# Side chain by side chain: a nanobody against CsoR

An arginine flanked along its helix by glutamates marks this site on CsoR, a copper-sensing transcriptional repressor from Alphaproteobacteria. Elsewhere the mostly helical surface mixes further charges with hydrophobic side chains.

Target sequence: MKRMAHEHKDPTALVTRLRRIEGQVRGIQKMLEEDRDCMDVVTQIQAARAALAKVEAEVLRRHMESCIEGAIVAGDAEAQRKLVTELMTALTKSI

Starting nanobody (VHH) sequence: EVQLVESGGGLVQAGGSLRLFCAASGFTSSDSIDAWLRQAPGKRREWVAIILSQGSKFYAKSVKDRFTISRDNAKNTVSLQMNSLKPEDTAIYFCAKWQLIGGELYESWGQGTQVTVSS

This is the structural model for those sequences.
């Protein structure tokens, strides 16, 4: 039964965000090639890291939704507990 | 910003019951994950019960069928009903909340409440 795993989210928005981040990284490369000020480069690196953190958070949420739905359908309590443990580990490390 | 305050802890005889409450103040989102965790002396903090934003509930194996997590969004409270308590349930219990706002994950913790189960 496949209706739950595919119907929730389209990846297009996340891929679009990643494409924008790719551009940010290329911009940082150009800044270094142009010998731009060190602090300007650091600022742009920090912006790219923040943007990636937002993508990571959404990917984590989507993954959790899909895995949890699968474990509920399967009726596998041990799998559910394992997935919740993985979620809790990721949530506490992400901070 | 959200502040969490636990209450309802105390001393109870083995086999007894307690109900813990977690009151949230400040901005809250219905799109949140809420959990109870505990830390016994000399042990790592472990999750006990969790509610996802859509309402699905999960419990650690050691407390399944004895503990029940509930969430009341109108009162901004999360509770943990603890039945058939055992000495090994003795720990500091923490409530925690994770909210995804604007693509950023916000984490909040209470200060903890002591639960002691005597034999």
């Amino acid at each position: 039964m496949k209706r739950m795993a595919h119907e929730h989210k389209d990846p297009t928005a996340l891929v679009t965000r990643l494409r924008r981040i790719e551009g940010q990284v290329r911009g940082i490369q150009k800044m270094l090639e142009e010998d731009r000020d060190c602090m300007d480069v650091v600022t742009q690196i920090q912006a790219a890291r923040a943007a990636l953190a937002k993508v990571e958070a959404e990917v984590l949420r989507r993954h959790m939704e899909s895995c949890i739905e699968g474990a509920i359908v399967a009726g596998d309590a041990e799998a559910q507990r394992k997935l919740v443990t993985e979620l809790m580990t990721a949530l506490t490390k992400s901070i | 910003e959200v502040q969490l305050v636990e209450s309802g802890g105390g001393l109870v005889q083995a086999g007894g019951s307690l109900r813990l409450f977690c009151a949230a103040s400040g901005f809250t989102s219905s799109d949140s994950i809420d959990a109870w965790l505990r830390q016994a002396p000399g042990k790592r903090r472990e999750w006990v019960a969790i509610i996802l934003s859509q309402g699905s509930k999960f419990y650690a194996k050691s407390v399944k069928d004895r503990f029940t997590i509930s969430r009341d969004n109108a009162k901004n409270t999360v509770s943990l009903q603890m039945n058939s308590l055992k000495p090994e349930d003795t720990a500091i219990y923490f409530c925690a909340k994770w909210q995804l706002i604007g693509g950023e994950l916000y984490e909040s913790w209470g200060q903890g409440t002591q639960v002691t189960v005597s034999s």

Each design below adds one mutation to the current lead, the best binder so far, and is compared with it. All structures and outcomes are computed from models of the interface, not measured. Residues are numbered sequentially along each chain, not by an antibody scheme.

## Design 1: G102→D

G102 lies in the binder's CDR3. The starting nanobody cannot be placed reliably on the target, so this glycine has no contacts to describe.

The predicted effect of G102→D is favorable for binding. D102 makes a backbone hydrogen bond with target R17. Aspartate restricts a loop more than glycine does and may suit the nearby positive charge, though the uncertain starting pose makes either explanation tentative. This design becomes the current lead.

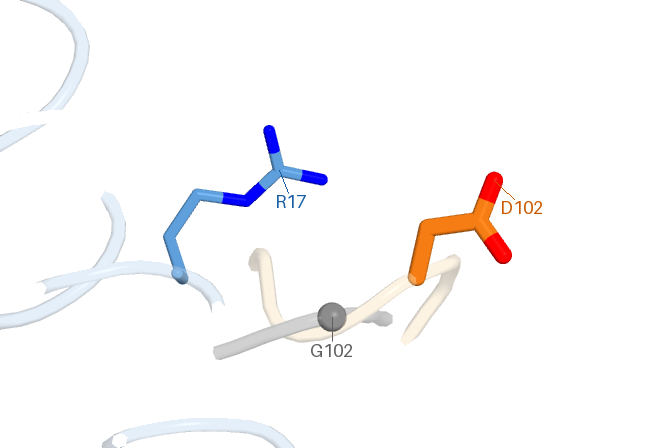
G102→D beside target R17, with the old binder laid onto the new pose, the old residue in gray, the new in orange and the target's in blue. Each close-up shows one of several predicted models, with close polar atoms joined by dashes; only those that persist from model to model count as bonds in the text.

## Design 2: F58→V

F58, in CDR2, rests its ring against target I68, I72, Q80 and V84.

Bearing F58→V, the binder is predicted to bind the target far more strongly. V58 keeps only Q80 and V84, while binder I50 loses its packing with target M88 and binder S53 its hydrogen bond to target R61. These losses do not explain the gain, but perhaps the ring is too bulky for the surfaces to settle together. V58 joins D102 in the current lead.

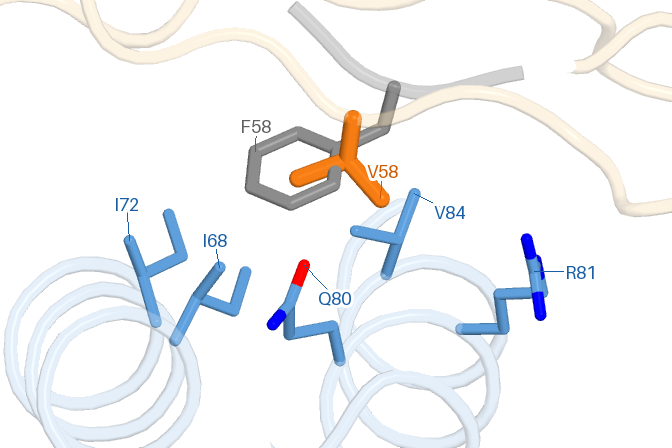
F58→V with target I68, I72, Q80, R81 and V84.

## Design 3: S53→W

S53, also in CDR2, holds target E65 through backbone and side-chain hydrogen bonding.

As far as modelled binding goes, S53→W is strongly detrimental. W53 lies against target R61, and the bonds to E65 disappear. Binder I33 loses its packing on R61 and binder L52 its packing on E65, while binder D31 moves away from target E58. The indole probably pushes its neighbors out of place, besides removing a hydroxyl well matched to a carboxylate. The current lead keeps S53.

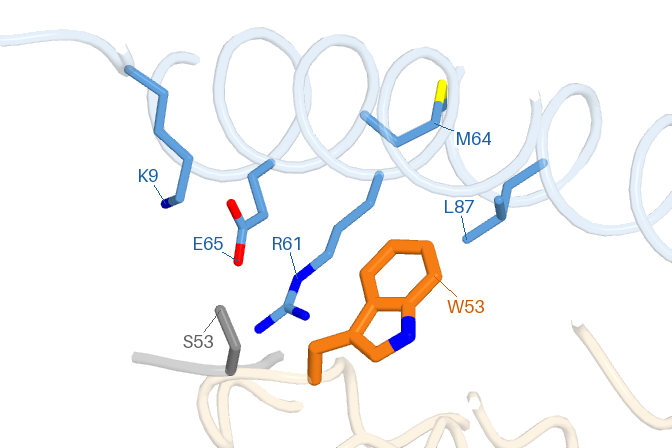
S53→W with target K9, R61, M64, E65 and L87.

## Design 4: Q54→T

Q54 in CDR2 only grazes target E7, E65 and E69.

Q54→T is predicted to be roughly binding-neutral. T54 packs against target E69 and hydrogen-bonds to it. A surface glutamate already has good partners in water, so exchanging one for a threonine may bring little net benefit. The mutation is not carried forward.

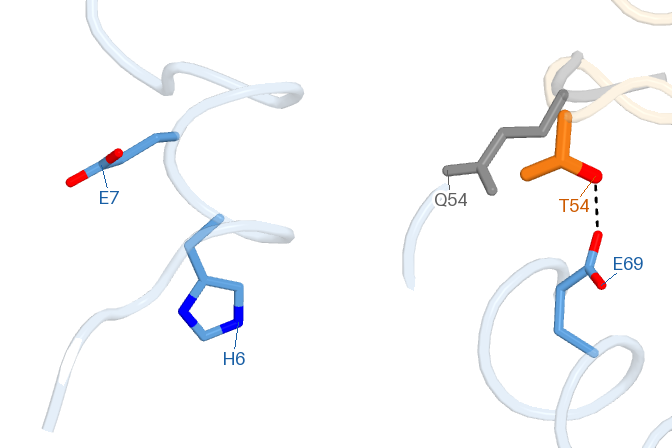
Q54→T with target H6, E7 and E69.

## Design 5: E104→G

E104, in CDR3, lies against target R17 and K54 and forms salt bridges with them.

The computed effect of E104→G is favorable for binding. G104 merely brushes target R17, K54 and V55, but its neighbors engage. Binder L105 gains a backbone-to-backbone hydrogen bond with K54, and binder Y106 hydrogen-bonds to R17 and packs against K54, although binder E107 loses its packing on target I95.

Glycine's small size and flexibility probably let the loop settle closer, which appears to be worth more than the salt bridges. The current lead now carries V58, D102 and G104.

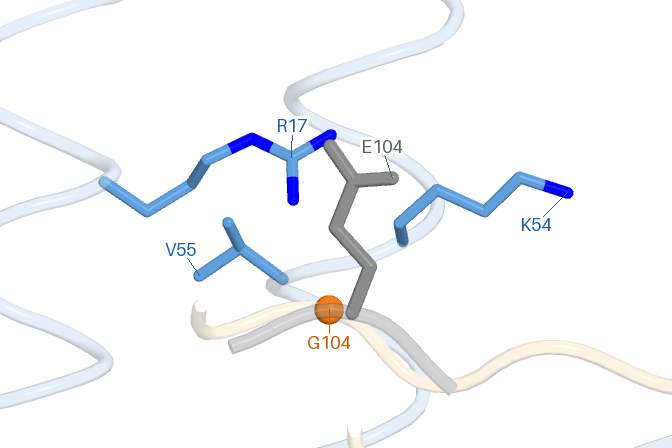
E104→G with target R17, K54 and V55.

## Design 6: S56→H

S56, in CDR2, forms a hydrogen bond with target E69.

With S56→H, the binder is expected to bind with about the same strength. H56 trades that bond for packing against target E69 and I72, while binder L52 loses its packing on E69. The gains and losses plausibly cancel, and S56 stays.

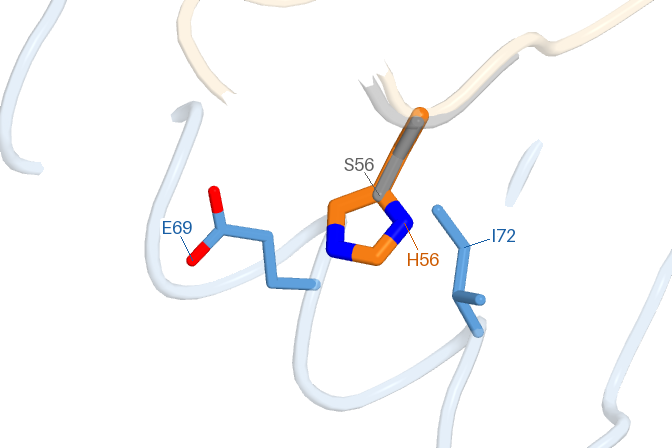
S56→H with target E69 and I72.

## Design 7: G104→W

G104, in the current lead's CDR3, makes only glancing contact with target R17, K54 and V55.

For predicted binding, G104→W is highly detrimental. W104 packs against K54, but binder L105 loses its backbone bond to that lysine, and binder Y106 loses its hold on R17 and K54. These are the very contacts that arrive with glycine, which supports the idea that a small residue here lets its neighbors reach the target. G104 is retained.

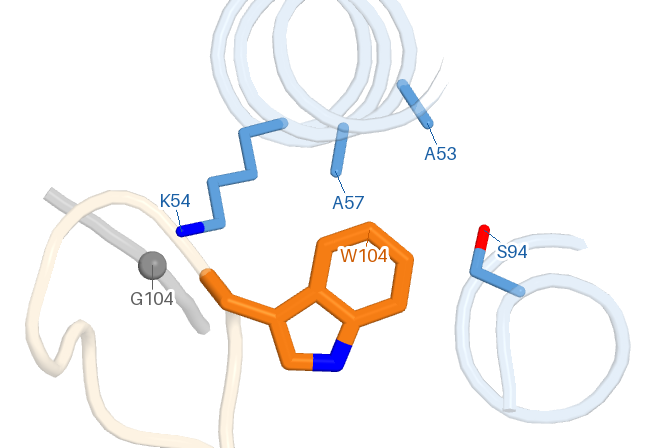
G104→W with target A53, K54, A57 and S94, the old binder laid onto the new pose.

## Design 8: K57→T

The binder's K57 belongs to CDR2 but has no consistent partner on the target.

K57→T is essentially binding-neutral in the models. T57 just skims target I72, so this side chain probably contributes little in either form. The current lead is unchanged.

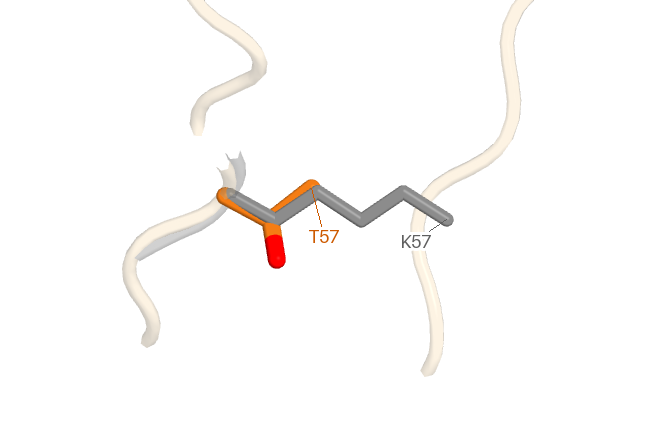
K57→T, with no target residue close enough to be drawn.

## Design 9: I33→N

I33, in CDR1, nestles against target R61 and E65.

The predicted effect of I33→N is about neutral for binding. N33 hydrogen-bonds to the same residues, and binder L52 loses its packing on target E69. Arginine and glutamate have hydrocarbon stems and charged tips, which may explain why they accept either a nonpolar or a polar partner here. I33 stays.

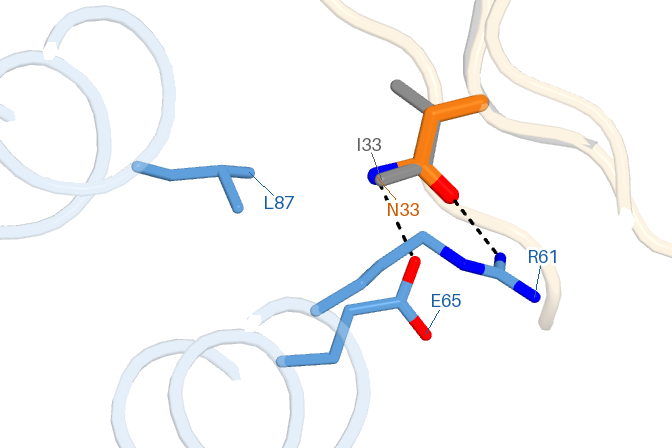
I33→N with target R61, E65 and L87.

## Design 10: E107→A

E107, in CDR3, sits at the edge of contact with target L91 and T92.

Bearing E107→A, the binder has much the same predicted affinity. A107 makes no lasting contact with the target, suggesting that the glutamate's reach and charge add little. The mutation is not adopted.

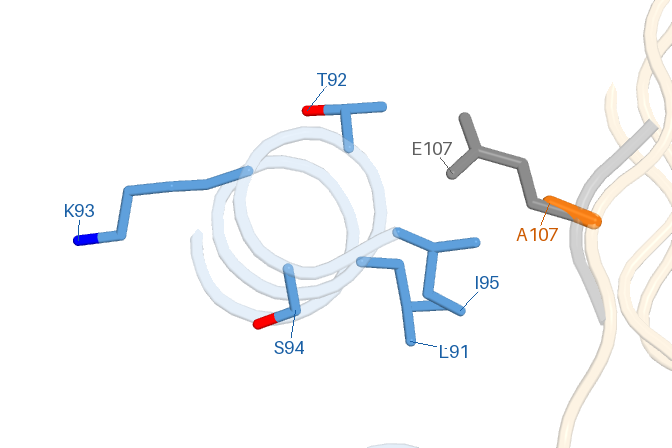
E107→A with target L91, T92, K93, S94 and I95.

## Design 11: S53→W alongside G104

This CDR2 mutation is now made in a lead that carries G104. S53 still has its backbone and side-chain hydrogen bonds with target E65.

As far as computed binding goes, S53→W is again strongly detrimental. W53 leans on target R61 and gives up the bonds to E65. Packing is also lost between binder I33 and target E65 and between binder L52 and target E69, and binder D31 again leaves target E58. The change in CDR3 apparently does nothing to accommodate a bulky residue in CDR2. S53 remains.

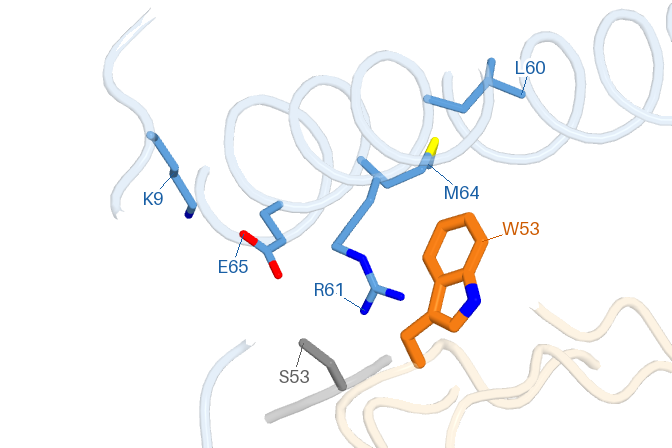
S53→W with target K9, L60, R61, M64 and E65.

## Design 12: I33→V

Valine shortens the CDR1 side chain that meets target R61 and E65 by one carbon.

I33→V is expected to be close to binding-neutral. V33 packs against the same partners, so the extra carbon seems dispensable. The current lead keeps I33.

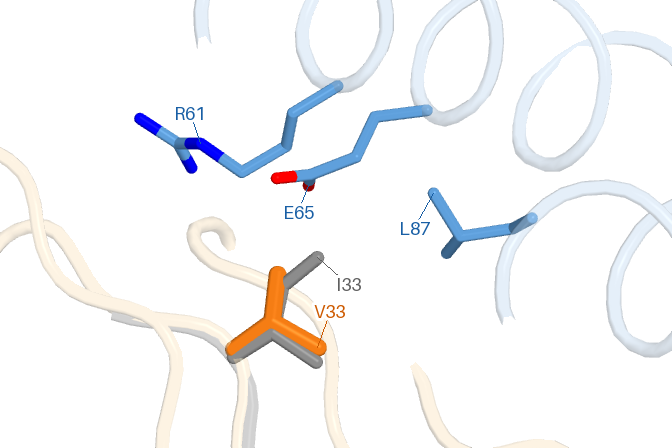
I33→V with target R61, E65 and L87.

## Design 13: S53→R

Here a long, positively charged side chain replaces the CDR2 serine that hydrogen-bonds to target E65.

The modelled effect of S53→R is unfavorable for binding, though less so than that of tryptophan. R53 keeps the backbone bond with E65 and packs against target E65 and R61, but it loses the side-chain bond and brings its charge close to that of R61. Binder D31 also loses its salt bridge to R61 and shifts away from target E58.

Arginine looks like a natural partner for a glutamate, but repulsion and crowding beside R61 probably outweigh that attraction. Serine is kept.

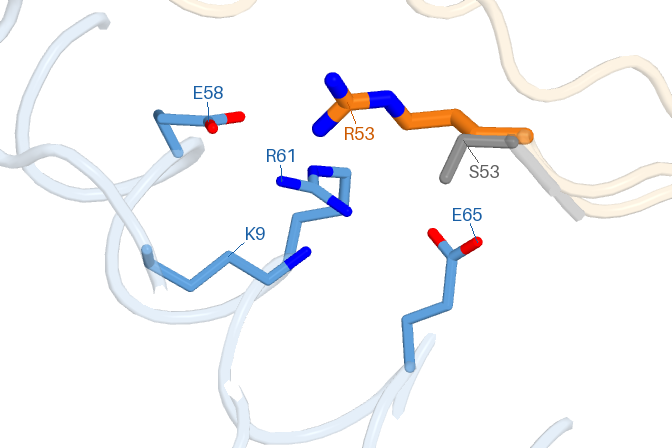
S53→R with target K9, E58, R61 and E65.

## Design 14: D31→Y

D31, in CDR1, forms salt bridges with target K9 and R61 while sitting near the like charge of target E58.

Carrying D31→Y, the binder is predicted to bind less strongly. Y31 rests against target H8, the salt bridges are gone, and binder L52 no longer packs against target E69. The aspartate's attraction to K9 and R61 likely exceeds any repulsion from E58. D31 stays.

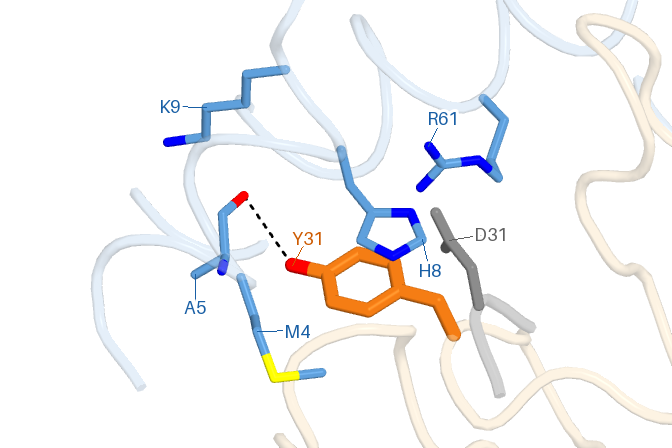
D31→Y with target M4, A5, H8, K9 and R61.

## Design 15: L52→I

L52, in CDR2, fits against target E65, I68 and E69.

In terms of predicted binding, L52→I is detrimental. I52 keeps E65 and E69 but loses I68. Binder I33 gains packing on target L87 and binder S53 a hydrogen bond to target R61, yet these do not make up the difference. Isoleucine branches closer to the backbone than leucine, a shape that probably fits less well against hydrophobic I68. L52 is retained.

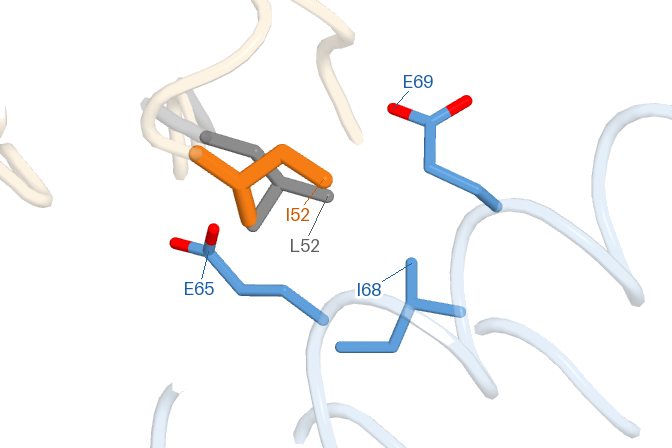
L52→I with target E65, I68 and E69.

## Design 16: W98→F

W98, in CDR3, covers the hydrophobic target residues M88 and L91.

W98→F is computed to be about binding-neutral. F98 reaches the same residues, so a smaller aromatic ring seems sufficient. The current lead stands.

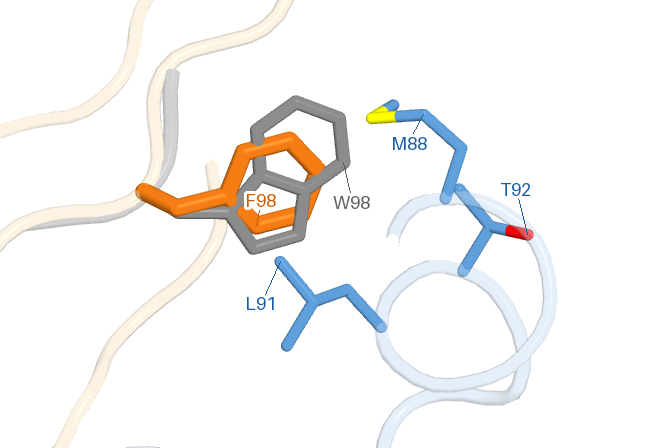
W98→F with target M88, L91 and T92.

## The resulting nanobody

The best design overall is design 5, which combines F58→V, G102→D and E104→G. Its predicted binding is far better than that of the starting nanobody, and its interface is modelled with confidence.

Final sequence: EVQLVESGGGLVQAGGSLRLFCAASGFTSSDSIDAWLRQAPGKRREWVAIILSQGSKVYAKSVKDRFTISRDNAKNTVSLQMNSLKPEDTAIYFCAKWQLIDGGLYESWGQGTQVTVSS

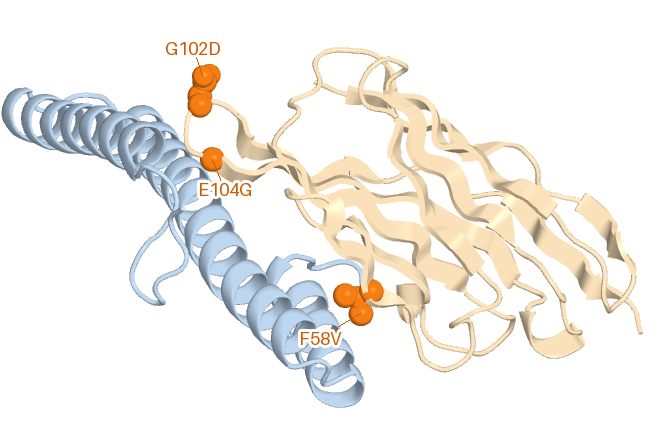
The whole final complex, with the target in pale blue, the binder in pale orange and the side chains that differ from the start as orange spheres.

## What this target wants from a binder

Around target R61 and E65, the predictions favor a close match in charge and size. Binder position 31 suits an aspartate that bridges to target K9 and R61, position 53 a small serine that bonds to E65, and position 52 a leucine that reaches target I68.

On the hydrophobic patch formed by target V84, M88 and L91, they favor a compact valine at binder position 58 and accept either tryptophan or phenylalanine at 98. Binder W47 and I50 also pack here, though neither is varied. Beside target R17 and K54, they favor aspartate at binder position 102 and glycine at 104, which seems to let binder L105 and Y106 engage.

Binder positions 33, 54, 56, 57 and 107 tolerate the mutations tried, without clear benefit. The models argue most strongly against tryptophan at 53 or 104 and phenylalanine at 58. They also disfavor arginine at 53, tyrosine at 31, isoleucine at 52, glycine at 102 and glutamate at 104. Overall, the predictions favor side chains that fit their own spot and leave their neighbors room to reach the target.